Mutating a nanobody against a Stenotrophomonas DUF6527 family protein

The target, a DUF6527 family protein from Stenotrophomonas, or possibly one domain of it: MRILDSILNAFRRATSYIRGDLKVISMQGDQLPERFRNRHAVLMVDHGEQWSLGLNCPCGCGEVIELLLVEEVDQNWSLHIDQIGRPTLKPSIWKSTGCRSHFWVTNGQIKWCA

The starting binder, a 118-residue nanobody (VHH): EVQLQESGGGLVQAGGSLRLSCAASGSTSSIRRMGWYRQAPGKQREVVAVILRSGAAQYVDSVKGRFTISRDNAKNTVYLQMNSLKPEDTAVYYCNVRFPGAGGSEEWGKGTLVTVSS

Predicted structure:
Amino acid sequence: MRILDSILNAFRRATSYIRGDLKVISMQGDQLPERFRNRHAVLMVDHGEQWSLGLNCPCGCGEVIELLLVEEVDQNWSLHIDQIGRPTLKPSIWKSTGCRSHFWVTNGQIKWCA
Amino acid sequence: EVQLQESGGGLVQAGGSLRLSCAASGSTSSIRRMGWYRQAPGKQREVVAVILRSGAAQYVDSVKGRFTISRDNAKNTVYLQMNSLKPEDTAVYYCNVRFPGAGGSEEWGKGTLVTVSS
Repeated sequence: MRILDSILNAFRRATSYIRGDLKVISMQGDQLPERFRNRHAVLMVDHGEQWSLGLNCPCGCGEVIELLLVEEVDQNWSLHIDQIGRPTLKPSIWKSTGCRSHFWVTNGQIKWCA
Repeated sequence: EVQLQESGGGLVQAGGSLRLSCAASGSTSSIRRMGWYRQAPGKQREVVAVILRSGAAQYVDSVKGRFTISRDNAKNTVYLQMNSLKPEDTAVYYCNVRFPGAGGSEEWGKGTLVTVSS
């Protein structure tokens, strides 16, 4: 049974890589790195507490989106990370400035809102 | 180890503006998040806005577009610019700071009263 699960996960990882899905990378601290890969969603963890999730805006504008994950304020934001490291975020991301992109992140894939 | 001093509260007419300040003193190097909460009579304390050291901020929906949180990391001071005030904003406003560690490592100010008259 574990061998079958390992094979299925390897297949899912390969498919995800080809598709270019977002992958969560955890880093220590409460401040995002200055630069990180477009396919990464960087989860900042400080002393066991999740502070923020950072991603490069998928529209290509170059802006970094930083979502606060502190429970008492951002109860609207939930982060689920699947078995192969892909994020699902709820609710959608709607930037109030800049490019004003509006999209969902589901299993590491971007779904643009009309 | 950290002491918080709020200022800037008062009485203001609807549509007016106030700027709250909260200066932190003591062992301030450990402060990660700063924020403003409020408690109206007969209600539970609620978050208004929080801000990280990076400047990234989140607001409760009822104040978005009207309130702006900011911080000066060098002065260990957090501000709340409150514009287009409504009677519903009447509350005691509390400064809060949060330290690294399991959720519960925080300090609160004594609060400053904001009264918005119609």

The site combines target strand residues, including Asp46, Glu49, Trp51, Glu66 and Leu68, with loop residues such as Asp30, His47 and the stretch from Val70 to Gln75. It is acidic, with a hydrophobic patch formed by Trp51, Leu68, Val70 and Val73. Both chains are numbered sequentially, without an antibody scheme. All structures and binding effects here are computed, and only experiments could confirm them.

Each variant is made from, and compared with, the best design so far, which we call the template.

1. R33N with R98L is likely a major setback. In the template, the binder's Arg33 (CDR1) lies against target Trp51 and Val70 and forms a salt bridge with Glu72, while its Arg98 (CDR3) pairs with target Glu49 and Glu72 and also rests on Trp51. The variant cannot be placed reliably. Removing positive charge from an acidic interface is a reasonable explanation, but the pair does not tell us which mutation matters.

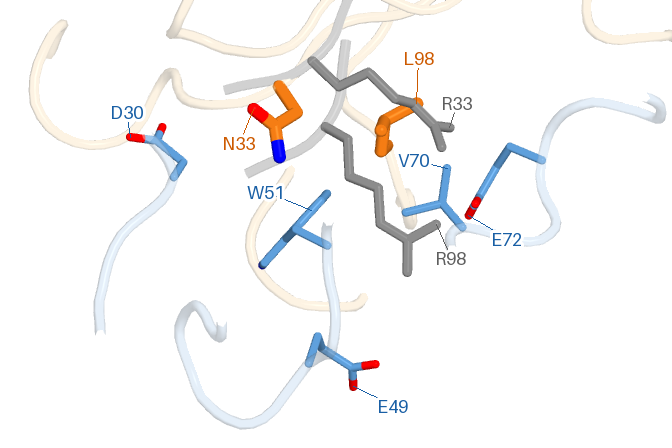
R33N and R98L near target Asp30, Glu49, Trp51, Val70 and Glu72, with old side chains gray, new ones orange and target residues blue. These views use one predicted model apiece and draw its polar contacts as dashes; the description keeps to bonds found in a majority of the models.

2. For the A102S variant, the predicted strength of binding stays about the same. This CDR3 position only grazes target His47, whether it holds alanine or serine, and the added hydroxyl finds no evident partner. The template keeps Ala102.

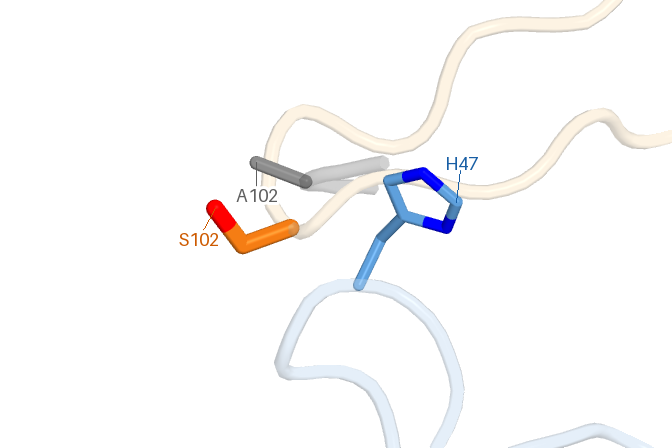
A102S beside target His47.

3. Swapping in P100Q is expected to leave the nanobody a much weaker binder. Its Pro100, in CDR3, sits against target His47, and with glutamine the model settles on no dependable arrangement. Proline offers a compact nonpolar surface and restrains the backbone, and a flexible polar side chain probably replaces neither.

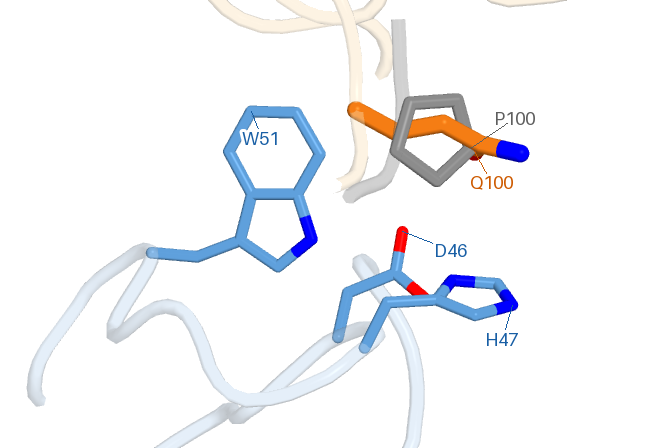
P100Q with target Asp46, His47 and Trp51.

4. With L52I in place, the binder is predicted to bind the target less well. Ile52, in CDR2, still meets target Trp51 and Leu68 as leucine does, and binder Ala56 gains a contact with Leu68. However, binder Arg33 leaves target Val70, and binder Arg98 loses both its salt bridge to Glu49 and its contact with Trp51. Branching closer to the backbone may alter the fit enough to disturb these other contacts.

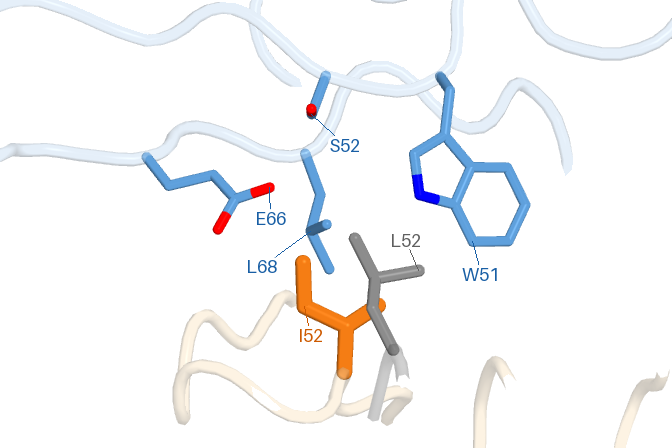
L52I among target Trp51, Ser52, Glu66 and Leu68.

5. L52F is likely a severe setback. Where the binder's leucine nestles against target Trp51 and Leu68, phenylalanine leaves the complex without a well-defined geometry. Both this and isoleucine are hydrophobic, so the position seems to select for shape, and a rigid ring may be too large.

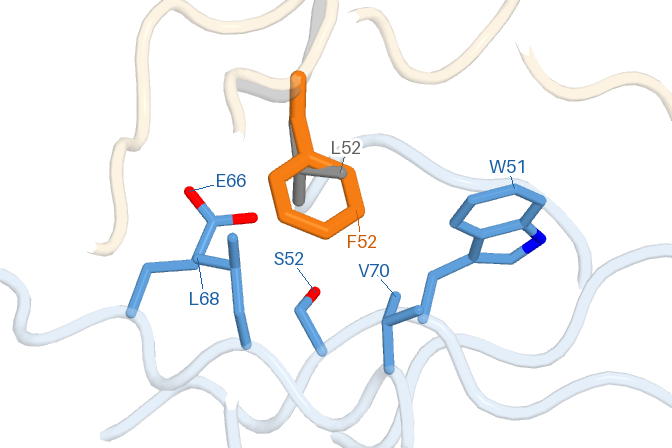
L52F laid onto the template's pose, with target Trp51, Ser52, Glu66, Leu68 and Val70.

6. For the variant combining V50P and E106T, the predicted strength of binding grows. In CDR2, Val50 only brushes target Leu68 and Val73, whereas Pro50 sits firmly against Leu68. In CDR3, Glu106 holds a negative charge near target Glu72, and the neutral Thr106 makes just a light contact there. Binder Arg33 loses target Val70, and binder Gln58 loses target Val73. Closer packing and relief of repulsion could each outweigh those losses, but we cannot divide the credit. Both mutations enter the template.

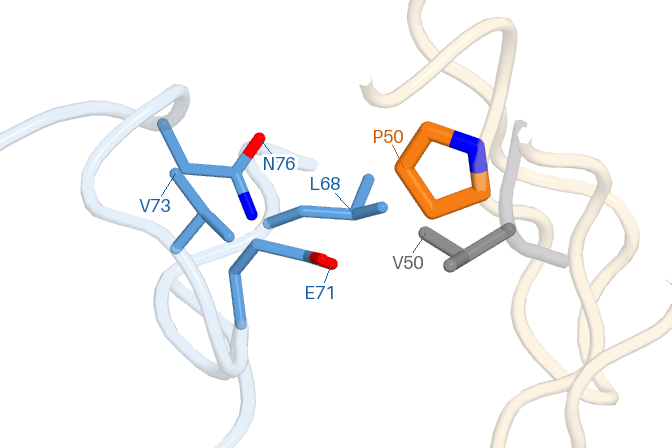
V50P with target Leu68, Glu71, Val73 and Asn76.

7. Swapping in G101D is expected to weaken binding. Glycine and aspartate at this CDR3 position both skim target His47 and Glu49. Binder Arg33 regains target Val70, and framework Asp61 now touches and hydrogen-bonds to target Gln75, yet these gains do not compensate. A carboxylate near Glu49 may be unwelcome, or the loop may need glycine's backbone freedom.

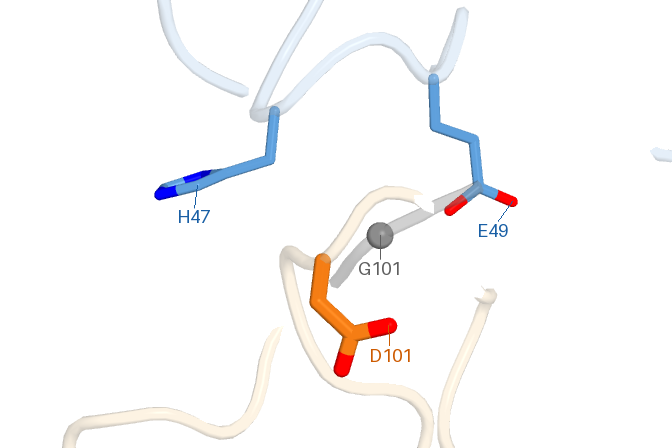
G101D beside target His47 and Glu49.

8. With P50T and G101S in place, the binder is predicted to bind less well. It also docks differently: its Thr50 hydrogen-bonds to target His47, where Pro50 lies against Leu68, and its residue 101 moves from the edge of target His47 and Glu49 to the edge of Leu68. The new hydrogen bond therefore belongs to a different, less favored arrangement, for which either mutation could be responsible.

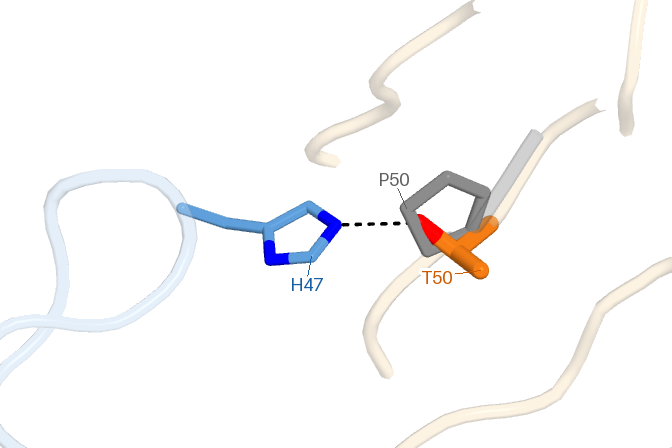
P50T with target His47, the old binder laid onto the new pose.

9. S54E is likely a large setback. The binder's Ser54, in CDR2, hydrogen-bonds to target Glu66. Glutamate cannot normally donate that bond and would bring like charges together, which may be why the binder adopts another pose. Even there, Glu54 ends up close to the target's acidic Asp30 and Asp46.

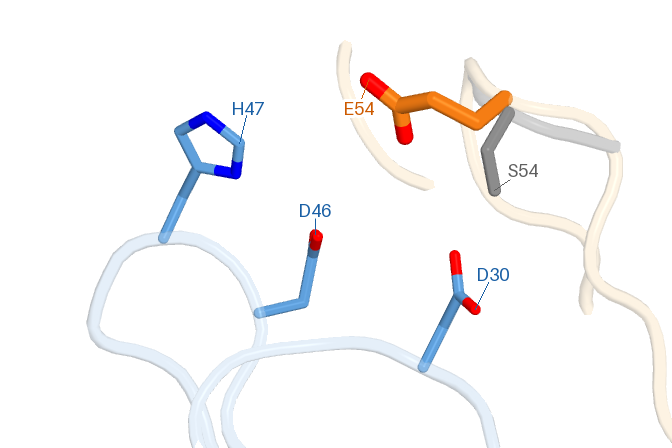
S54E with target Asp30, Asp46 and His47, the old binder laid onto the new pose.

10. For A102S, now made in the template carrying Pro50 and Thr106, the predicted strength of binding grows. The binder's alanine and serine both make only glancing contact with target His47 and Glu49, so the contacts do not explain the gain. Since the same mutation is neutral in variant 2, its value may depend on the background. Ser102 is carried forward.

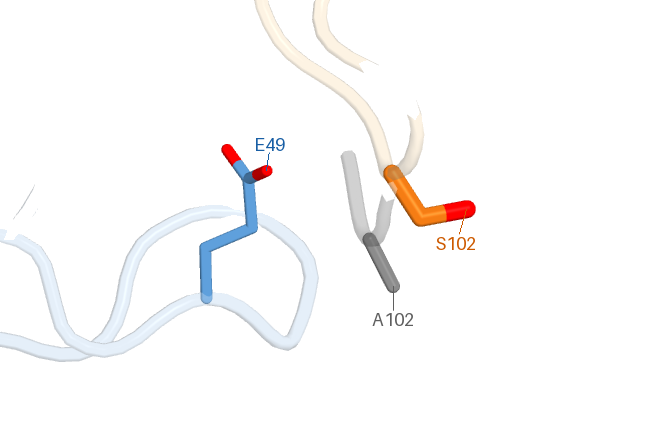
A102S beside target Glu49.

11. Swapping in F99V is expected to leave the nanobody a weaker binder. Neither side chain at this CDR3 position makes steady contact with the target, but the pose shifts. Binder Arg33 picks up target Val70, binder Pro100 reaches Trp51, and the backbone of binder Gly101 hydrogen-bonds to Glu49, while binder Pro50 loses a contact it has with target Val73 in this template. Phe99 may act indirectly, by supporting the shape of the loop.

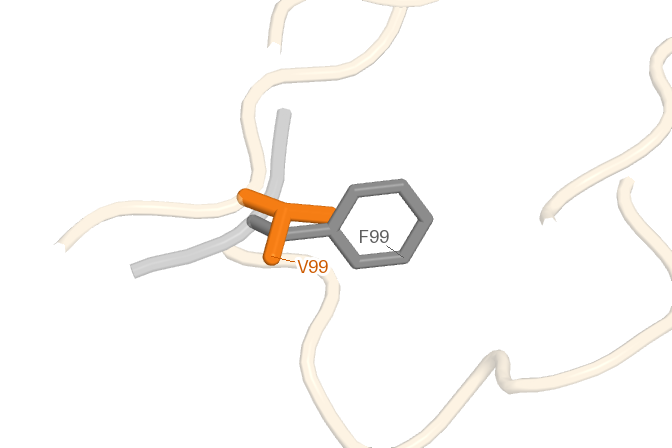
F99V, with no target residue close enough to be drawn.

12. With R33I in place, the binder is predicted to bind the target better. In the current template its Arg33 rests on target Trp51 but no longer shows the original salt bridge to Glu72. Ile33 fits against Trp51, Val70 and Glu72, while binder Pro50 gains contact with target Glu72 and binder Arg98 with Glu71. A compact hydrophobic side chain apparently serves this patch better than a long one whose charge is unpaired. Ile33 joins the template.

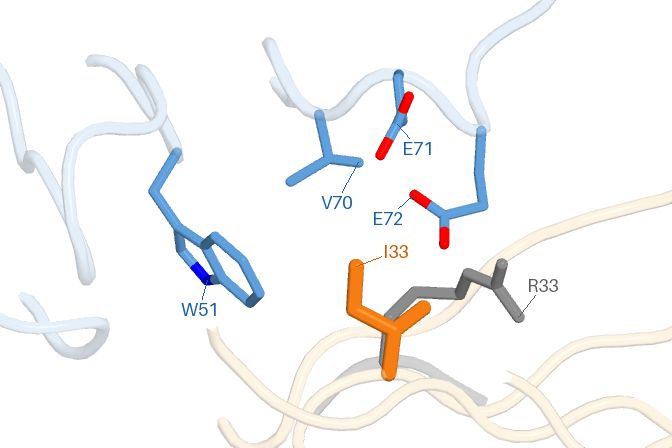
R33I among target Trp51, Val70, Glu71 and Glu72.

13. I33V is likely a wash. Shorter by one carbon, the binder's Val33 keeps target Trp51 and Glu72 but no longer reaches Val70. That last contact thus seems dispensable, provided a small branched side chain covers the rest. The template retains Ile33.

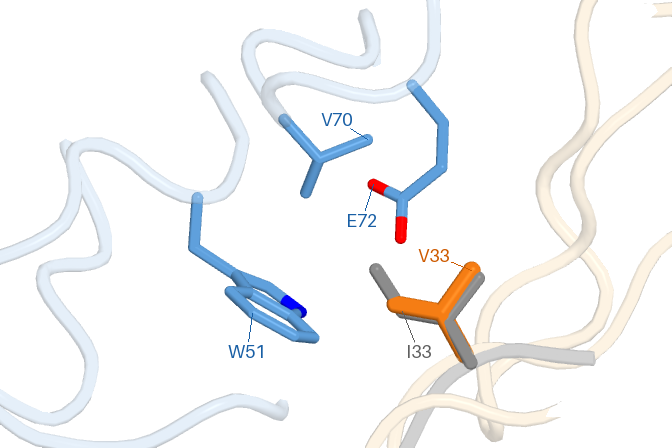
I33V with target Trp51, Val70 and Glu72.

14. For the R98H variant, the predicted strength of binding shrinks sharply. The binder's Arg98 forms salt bridges with target Glu49, Glu71 and Glu72 and lies along the latter pair. Histidine, shorter and mostly uncharged at neutral pH, keeps only a packing contact with Glu72. Binder Ile33 gains target Val73, and binder Val47 and Pro50 gain Gln75, but Pro50 loses target Glu72 and binder Gln58 loses the Val73 contact it had recovered. The missing salt bridges are the likeliest cause, and losing them may also contribute to the result of variant 1.

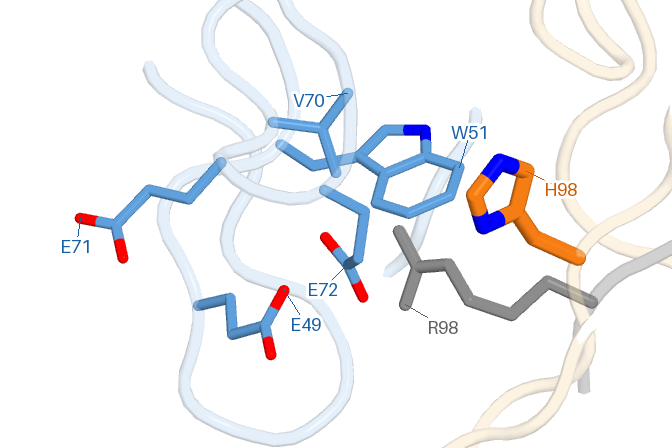
R98H with target Glu49, Trp51, Val70, Glu71 and Glu72.

15. Swapping in A57I is expected to make the nanobody a far weaker binder. Its Ala57, in CDR2, has only a marginal contact with target Leu68, and with isoleucine no convincing complex emerges. So light a contact explains little, though the added bulk might crowd the interface or distort CDR2.

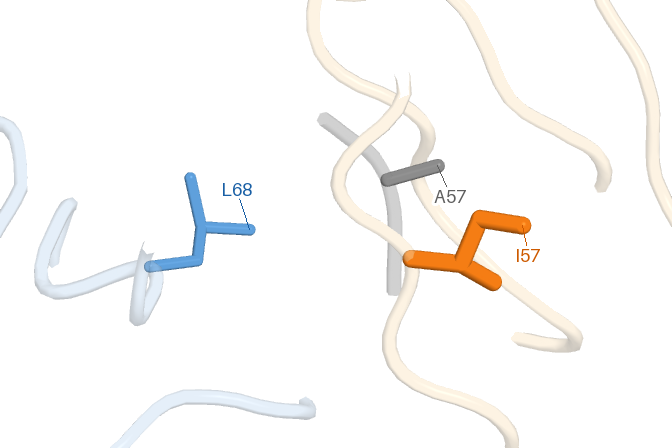
A57I beside target Leu68.

16. With L52Y in place, the binder is predicted to bind far less well. Its Leu52 still lies against target Trp51 and Leu68, and tyrosine leaves the binding mode unresolved. This echoes phenylalanine in an earlier template and supports the inference that there is no room here for an aromatic ring.

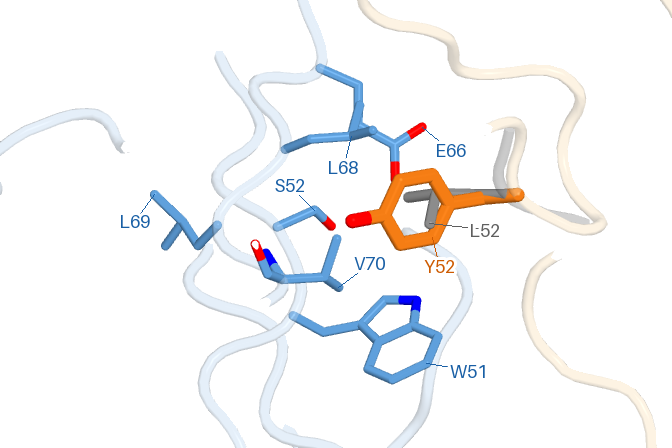
L52Y laid onto the template's pose, with target Trp51, Ser52, Glu66, Leu68, Leu69 and Val70.

17. I33Y is likely a major setback. The binder's Ile33 fits against target Trp51, Val70 and Glu72, whereas the tyrosine variant has no trustworthy placement. The starting arginine is long but can bend, so the difficulty is probably the broad, rigid ring. The template is unchanged.

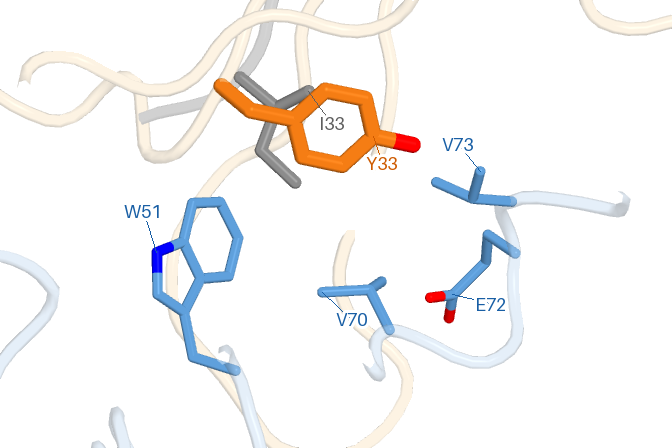
I33Y with target Trp51, Val70, Glu72 and Val73.

The best design overall is variant 12, which carries R33I, V50P, A102S and E106T. It is predicted to bind far better than the starting nanobody, and its interface is modelled with confidence.

Its sequence: EVQLQESGGGLVQAGGSLRLSCAASGSTSSIRIMGWYRQAPGKQREVVAPILRSGAAQYVDSVKGRFTISRDNAKNTVYLQMNSLKPEDTAVYYCNVRFPGSGGSTEWGKGTLVTVSS

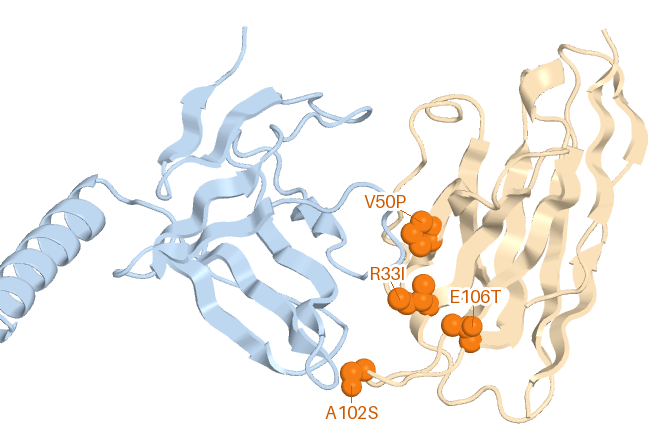
The whole final complex, with the target pale blue, the binder pale orange and the side chains that differ from the start as orange spheres.

For this target, the predictions favor a binder that covers the hydrophobic patch with modestly sized aliphatic side chains. That means isoleucine or valine at binder position 33, against target Trp51 and Glu72, and specifically leucine at 52, against target Trp51 and Leu68. Binder Pro50, against target Leu68 and Glu72, is favored together with a neutral Thr106, although neither is tested alone.

Around the patch, the predictions favor good partners for the target's acids: above all binder Arg98, facing Glu49, Glu71 and Glu72, and a small hydrogen-bond donor, binder Ser54, for Glu66. The final model also pairs binder Arg32 with target Asp30 and Asp46 and binder Arg53 with Asp30, and sets binder Ala56 against Glu66 and Gln58 against Val73, but none of these positions is varied. CDR3 fares best with Pro100 against target His47 and with Phe99, Gly101 and Ser102, whose roles may be indirect.

The predictions argue against aromatic rings at binder positions 33 and 52, isoleucine at 52 or 57, acidic side chains at 54 and 101, and giving up the arginine at 98.